# A minibinder for a bacterial short-chain dehydrogenase/reductase

The site on this bacterial short-chain dehydrogenase/reductase poses a problem of mixed chemistry. Its helices and loops present leucines and tryptophans beside arginines and asparagines, so a binder must cover greasy surface without stranding polar groups away from water.

Target sequence: MPQGQIVSQQAVAIVTGASRGLGQALARALAGKGFRVYGGGRSWSSESPQENFSQLDLDVDDDRSVNEAVGKVLEEEGRVDLLVNNAGVSVAGPVEEVPVMAARRLFETNYFGVTRMVQAVLPAMRRAGRGTIVNIGSAAGRIGIPFQGHYAASKFALEGLSEALRMELLPLGIRVLLIEPGDVRTTIWERRTHFEAKGSPYLPALQRFLKVKEREMGERASPPEEVAAQILRIIASPTGRLRHPVGRGSWLALLGRRLLPDRWFFQVVENNYRIKRSEP

Starting binder sequence: DFKEEIKEFIKYLDKQGSEAKEAKEFMKILLKVYEKYGGNLDLDDEKSLEKFRKEAMKVYEEEQKKKQ

Structure prediction before any mutation:
């Protein structure tokens, strides 16, 4: 090694949003498969459980934090073979009532955070002539969801970005995978930013929607370990496909979107969320 | 298996009741058309999928005319 720097012999992974939920499950599972894993999070207390992956201070909303975190991994390992863009937040409320600044902050994490991470890792992946970028999207990236309009918009934006990125990176030997989970049993919904105006005309519909959503998250959501295992199998496969629905119910949403005429598809979605045709 | 995914979607639509009746009828026709392809449909080819959907819609419309 004449350059004075040692390139790690293990495949190196960075997982964003790894302090809890799906990101934590993914980081654990990847480490269990022999990856040298750096799990990114905004704060790690000394009271955090001991993990089989390294904790990395990483705020995907912040250019400096991203560049410092990726720079640290490259300094220590000399490579990044896998980037999992999992960091994400949720916002709920009628589109009329969600402040534009809250929507902007949502996009900083769910969309621009992905962009920052990709920009930071691609020079190293390109020089190596290999790499995998995994973007954690959502079924909401294919389906507008009432009272989650900006969240869905951010995941739709990620669909378009991932298509362009895949086409750009194919000749460079870098693979792009877009994972489309349904609901995953994590705290992301409990931790959401929520908006409703006092005396809102949306309140009855919003409350019915919230009841359905709580049921989905509590009773129907996939365990994060189950989803992580599915994602690992996709990563391990030689697949050239961009889009990969995972978890319970994600295939149903995607089949409905792809196969039904719009009129019937929207009726199904409206009925699922208890939207009454005689209300605004 | 794509066929099994369609069957699960039909079950989901059935649980939604009368609000999903047309969608359920259409998906049952889609399943029949898929079986006619013998599993040879390339689900990753959007043009093939579009032809598949259009064939199913044509059959659906013909069946609705019989009901008057």
């Amino acid at each position: 090694m004449p350059q004075g720097q040692i390139v790690s012999q293990q495949a190196v992974a960075i997982v964003t949003g790894a302090s809890r939920g799906l990101g934590q499950a993914l980081a654990r599972a990847l480490a269990g498969k022999g990856f040298r894993v750096y799990g990114g999070g905004r704060s790690w207390s000394s009271e955090s459980p001991q993990e089989n992956f390294s904790q990395l201070d990483l705020d995907v909303d912040d250019d400096r934090s991203v560049n410092e975190a990726v720079g640290k991994v490259l300094e220590e390992e000399g490579r990044v073979d896998l980037l999992v863009n999992n960091a994400g937040v949720s916002v709920a409320g009628p589109v009329e009532e969600v402040p534009v600044m809250a929507a902007r902050r949502l996009f900083e994490t769910n969309y621009f955070g992905v962009t920052r991470m990709v920009q930071a890792v691609l020079p190293a992946m390109r020089r190596a002539g290999r790499g995998t970028i995994v973007n954690i999207g959502s079924a909401a990236g294919r389906i507008g969801i009432p009272f989650q309009g900006h969240y869905a918009a951010s995941k739709f934006a990620l669909e378009g970005l991932s298509e362009a990125l895949r086409m750009e990176l194919l000749p460079l030997g870098i693979r792009v995978l877009l994972i489309e989970p349904g609901d995953v049993r994590t705290t992301i919904w409990e931790r959401r930013t929520h908006f409703e105006a006092k005396g809102s005309p949306y309140l009855p519909a919003l409350q019915r929607f919230l009841k359905v959503k709580e049921r989905e998250m509590g009773e129907r959501a996939s365990p994060p370990e189950e989803v992580a295992a599915q994602i690992l199998r996709i990563i391990a496969s030689p697949t050239g496909r961009l889009r990969h629905p995972v978890g319970r119910g994600s295939w149903l949403a995607l089949l409905g979107r792809r196969l039904l005429p719009d009129r019937w598809f929207f009726q199904v979605v409206e009925n699922n969320y208890r939207i009454k045709r005689s209300e605004p | 298996d794509f066929k099994e995914e369609i069957k699960e979607f039909i079950k989901y639509l059935d649980k939604q009741g009368s609000e999903a009746k047309e969608a359920k009828e259409f998906m049952k026709i889609l399943l029949k058309v898929y079986e006619k392809y013998g599993g040879n449909l390339d689900l990753d080819d959007e043009k093939s999928l579009e032809k598949f959907r259009k064939e199913a819609m044509k059959v659906y419309e013909e069946e609705q005319k019989k009901k008057q």

Every structure and binding outcome here is computed, and none is measured. The binder has three helices and 68 residues, so residues numbered above 200 belong to the target. Each variant is compared with its parent, the best design so far.

## Around target W264 and W251

Is binding impaired by E to V at position 22 with Y to E at position 60? In the parent, E22 on helix 2 and Y60 on helix 3 both rest against target W264.

Result: Yes, predicted binding is severely impaired, and the variant has no reliable pose. Disturbing two neighbours of the tryptophan may uncover its ring, though neither substitution can be blamed alone.

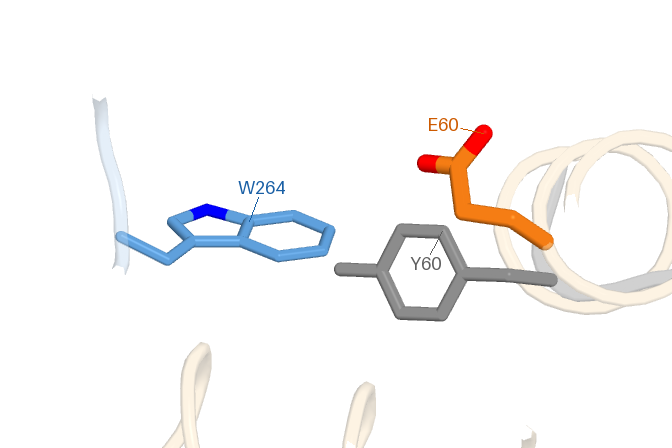
Y to E at position 60 is overlaid on the parent's pose near target W264, with the old side chain gray, the new one orange and the target blue. Dashes in these pictures mark polar contacts in a single prediction; the text follows the consensus of the predictions, so the two can differ.

Do E to D at position 5 and L to F at position 30 leave affinity intact? E5 on helix 1 lies against target W251 and L255, while L30 on helix 2 meets L259.

Result: Yes, predicted affinity is about the same, and the parent stays. D5 trades its packing for a salt bridge to target R248. F30 still meets L259, although binder F2 no longer does. These gains and losses may cancel.

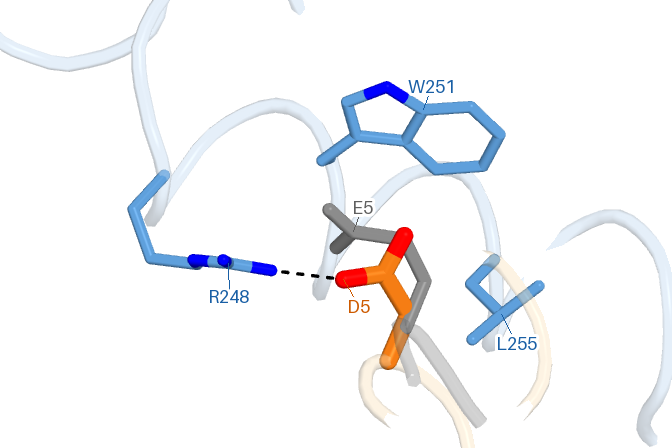
E to D at position 5 is shown with target R248, W251 and L255.

## From target R258 to N272

How does binding shift, if at all, with A to G at position 23 and L to W at position 43? A23 on helix 2 sits against target L260, and the backbone of loop residue L43 hydrogen-bonds to R258.

Result: Predicted binding shifts downward. W43 keeps the backbone bond and spreads over target W251, L255, R258 and L259, but G23 only grazes L260 and W264. Binder Q16 gains packing against V268 and loses its backbone bond to N271. Glycine may loosen the helix enough to outweigh the added contacts, but the two effects are not separated.

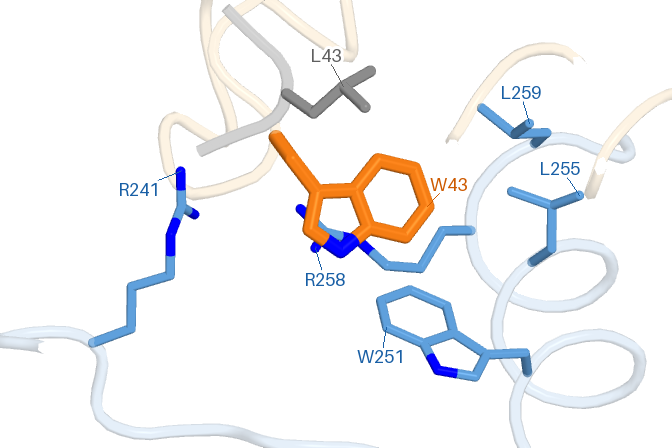
L to W at position 43 is shown with target R241, W251, L255, R258 and L259.

How does a variant with Q to S at position 16 and Y to L at position 60 compare with the parent? Q16 on helix 1 lies against target N271 and hydrogen-bonds to it and to the V268 backbone. Y60 contacts W264.

Result: It is predicted to underperform badly, with no dependable placement on the target. Serine may be too short for glutamine's bonds, and leucine lacks a flat ring to offer W264.

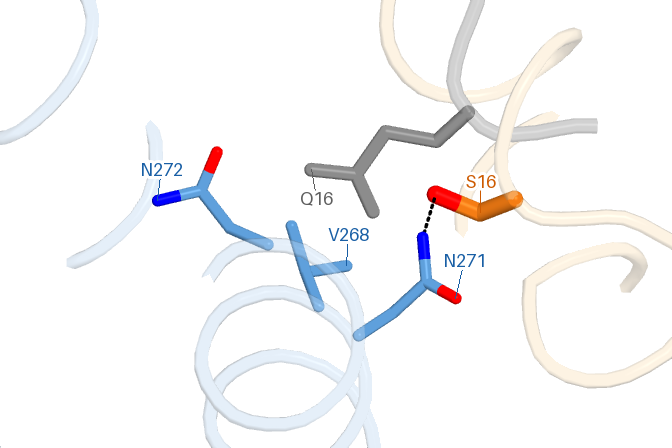
Q to S at position 16 is shown with target V268, N271 and N272.

Is binding impaired by Y to R at position 12 with E to D at position 46? Y12 on helix 1 hydrogen-bonds to target N272, and E46 on helix 3 just brushes R258.

Result: Yes, modelled binding is impaired. D46 forms a salt bridge with R258 and R12 contacts L252, but the N272 bond disappears and R12 sits near the positive R220. Binder F2 also loses L259, and E19 loses N271 and its salt bridge to R277. Charge repulsion plausibly contributes.

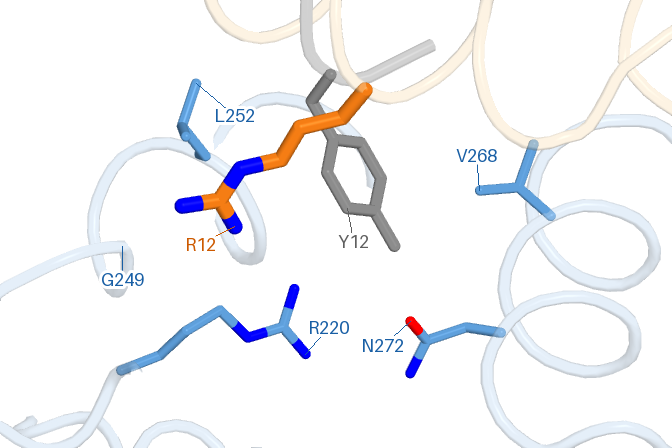
Y to R at position 12 is shown with target R220, L252, V268 and N272.

## The target loop at L260 and P261

Do A to L at position 23 and E to Q at position 46 leave affinity intact? A23 nestles against target L260, while E46 hardly reaches R258.

Result: No, predicted affinity drops sharply, and the binder moves. L23 meets W264 and Q267 instead, while Q46 remains marginal. Binder F9 leaves L252, G256 and L260 for V268, and new polar links join E19 to Q267 and E22 to R263. A likely reading is that leucine cannot fit alanine's space.

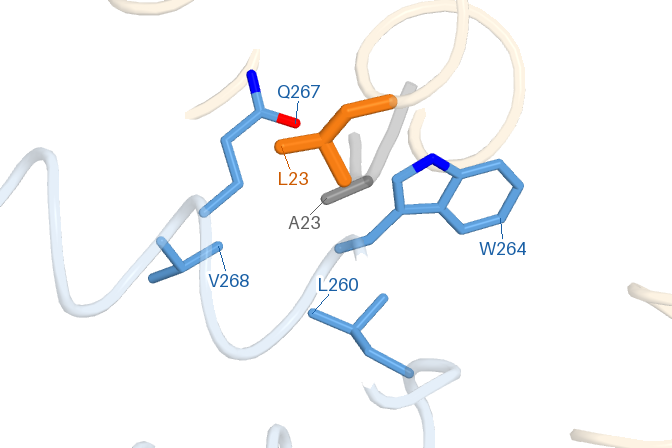
A to L at position 23 is shown with target L260, W264, Q267 and V268.

How does binding shift with F to M at position 26 and M to I at position 27? On helix 2, F26 spans target L260, P261 and W264, and M27 touches L259 and L260.

Result: Computed binding shifts far downward, and no trustworthy pose emerges. Methionine may not replace the broad ring, and isoleucine, branched near the backbone, may fit poorly where a flexible chain lies in the parent.

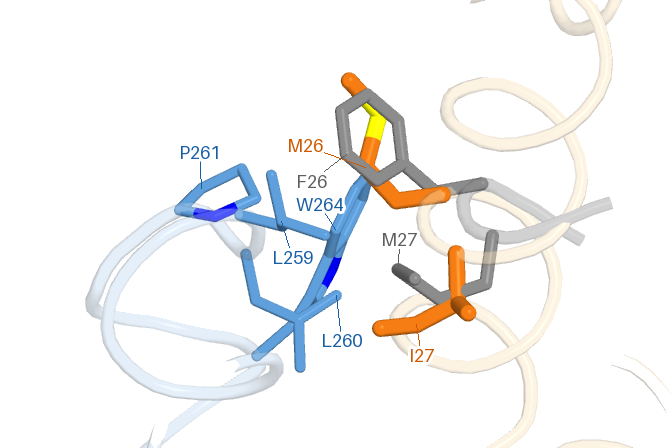
F to M at position 26 and M to I at position 27 are overlaid on the parent's pose beside target L259, L260, P261 and W264.

## Along binder helices 1 and 3

How do E to A at position 8 and R to K at position 53 affect the binder? E8 on helix 1 skims target L252. R53 on helix 3 contacts L259 and hydrogen-bonds to the R258 backbone.

Result: The variant is predicted to outperform the parent, and both substitutions carry forward. A8 rests against W251, while K53 keeps arginine's interactions. Alanine favors helices and puts a nonpolar group beside the tryptophan, which may help, though either substitution could supply the gain.

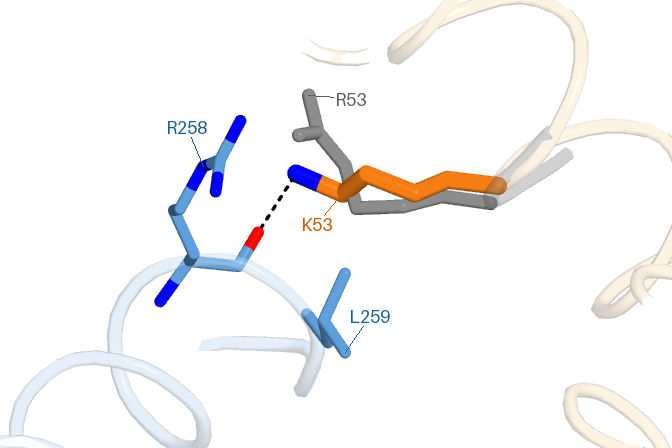
R to K at position 53 is shown with target R258 and L259.

Is binding impaired by F to Y at position 9 with Q to F at position 16? On helix 1 of the new parent, F9 covers target L252, G256 and L260, and Q16 touches and hydrogen-bonds to N271.

Result: Not at all; predicted binding is enhanced, and this variant becomes the parent. Y9 keeps the same partners, and F16 lies across N271 and N272. Binder Y12 gains L252 and V268, although E19 loses N271, L49 eases off R258, and K15 approaches the like-charged R220. Broader aromatic packing may repay the lost hydrogen bonds, with the credit going to the pair.

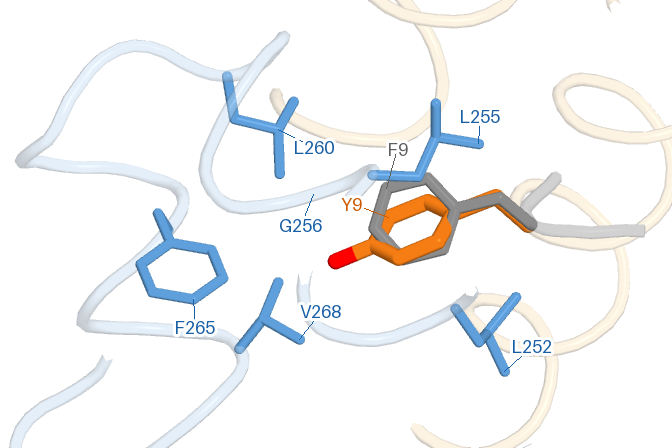
F to Y at position 9 is shown with target L252, L255, G256, L260, F265 and V268.

Do Y to F at position 12 and L to I at position 49 leave affinity intact? Y12 contacts target L252 and V268 and hydrogen-bonds to N272. L49 on helix 3 lightly brushes R258 and L259.

Result: Yes, computed affinity is essentially intact, and the parent is retained. F12 keeps the packing without the bond, I49 meets R258, and binder E46 gains a salt bridge to R258. The hydroxyl seems dispensable, unless those gains mask its loss.

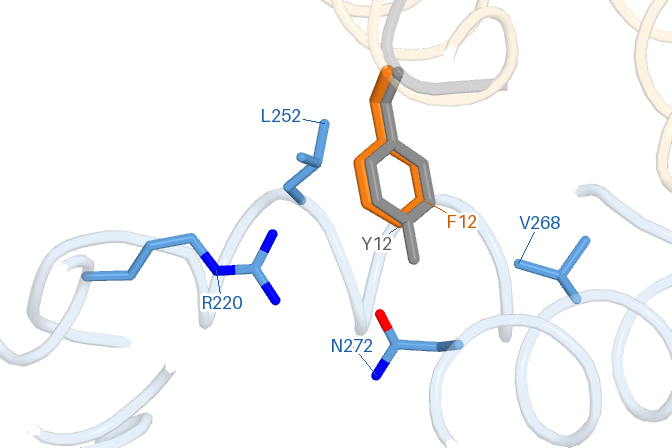
Y to F at position 12 is shown with target R220, L252, V268 and N272.

## The target helix bearing W264

How does binding shift with E to F at position 22 and L to I at position 49? E22 lies against target W264, while L49 sits at the edge of R258 and L259.

Result: Predicted binding shifts steeply downward, leaving no credible pose. Since I49 is tolerated in the previous variant, F22 is the likelier cause. Glutamate may suit this position by laying its carbon stem against the ring while its charge stays in water.

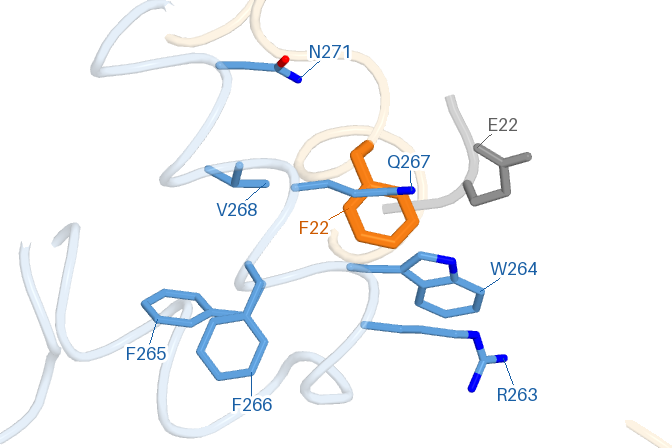
E to F at position 22 is overlaid on the parent's pose near target R263, W264, Q267 and their neighbours.

How does a variant with F to L at both positions 16 and 26 compare with the parent? F16 covers target N271 and N272, and F26 covers L260, P261 and W264.

Result: It is expected to underperform greatly, and the binder repositions. L16 retains only N272, while L26 meets W264, Q267 and V268. Binder Y9 loses G256 and L260, and F2 and E5 rearrange around W251 and L252. The rings may be needed to hold the helices in register.

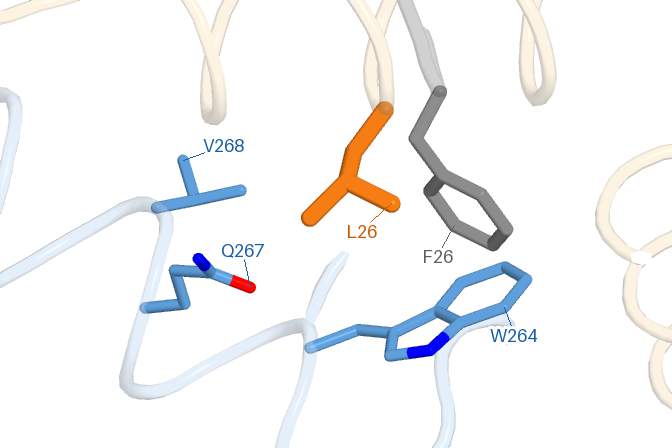
F to L at position 26 is shown with target W264, Q267 and V268, the parent overlaid on the variant's pose.

Is binding impaired by F to V at position 2 with Y to H at position 60? F2, at the start of helix 1, touches target L259, and Y60 leans on W264.

Result: Yes, predicted binding is impaired. V2 makes no lasting contact, H60 still meets W264, and binder Y12 loses V268. Shorter reach at position 2 or a smaller, more polar ring at position 60 could be responsible.

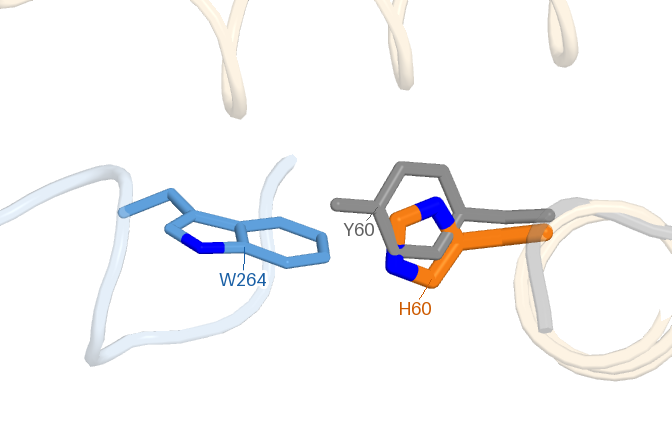
Y to H at position 60 is shown with target W264.

Do L to F at position 13 and E to L at position 22 leave affinity intact? L13 on helix 1 contacts target V268, and E22 flanks W264.

Result: No, predicted affinity drops heavily, and the binder cannot be placed with confidence. F13 may crowd V268, or losing glutamate may be costly, but there are no reliable contacts to settle it.

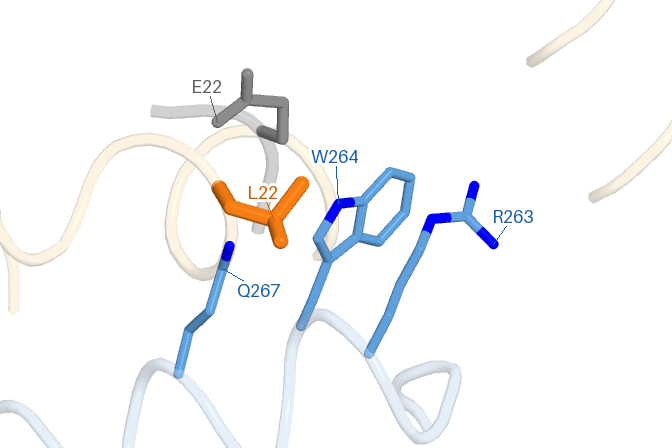
E to L at position 22 is overlaid on the parent's pose beside target R263, W264 and Q267.

## The whole interface

The best design carries E to A at position 8, F to Y at position 9, Q to F at position 16 and R to K at position 53. It is predicted to bind better than the start, with a confidently modelled interface.

Final sequence: DFKEEIKAYIKYLDKFGSEAKEAKEFMKILLKVYEKYGGNLDLDDEKSLEKFKKEAMKVYEEEQKKKQ

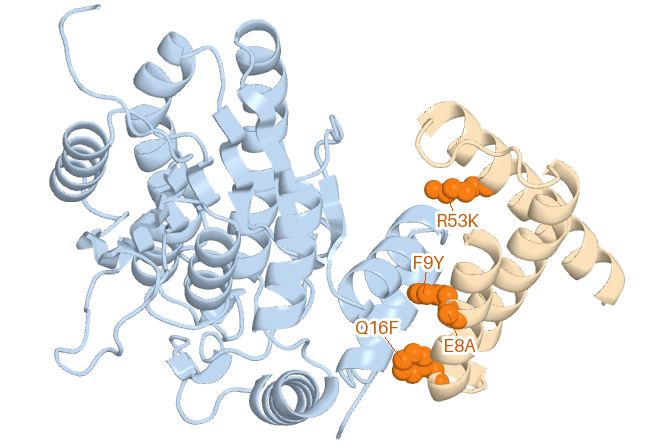
The final complex shows the target in pale blue, the binder in pale orange and the changed side chains as orange spheres.

The predictions favor a largely nonpolar face on binder helix 1: A8 against target W251, Y9 over L252, G256 and L260, Y or F at position 12 and L13 against V268, and F16 across N271 and N272. On helix 2, they favor small A23, aromatic F26 and flexible M27 around target L260, with L or F at position 30 beside L259. Target W264 is best surrounded by E22, F26, M57 and Y60, while K53 and the L43 backbone hydrogen-bond to target R258.

They disfavor hydrophobic replacements at position 22, glycine or leucine at 23, arginine at 12, and loss of the ring at 26 or 60. Because the substitutions come in pairs, each preference is an inference. Added contacts alone do not ensure better predicted binding, and the favored variants keep the packing around target L260 and W264 in place.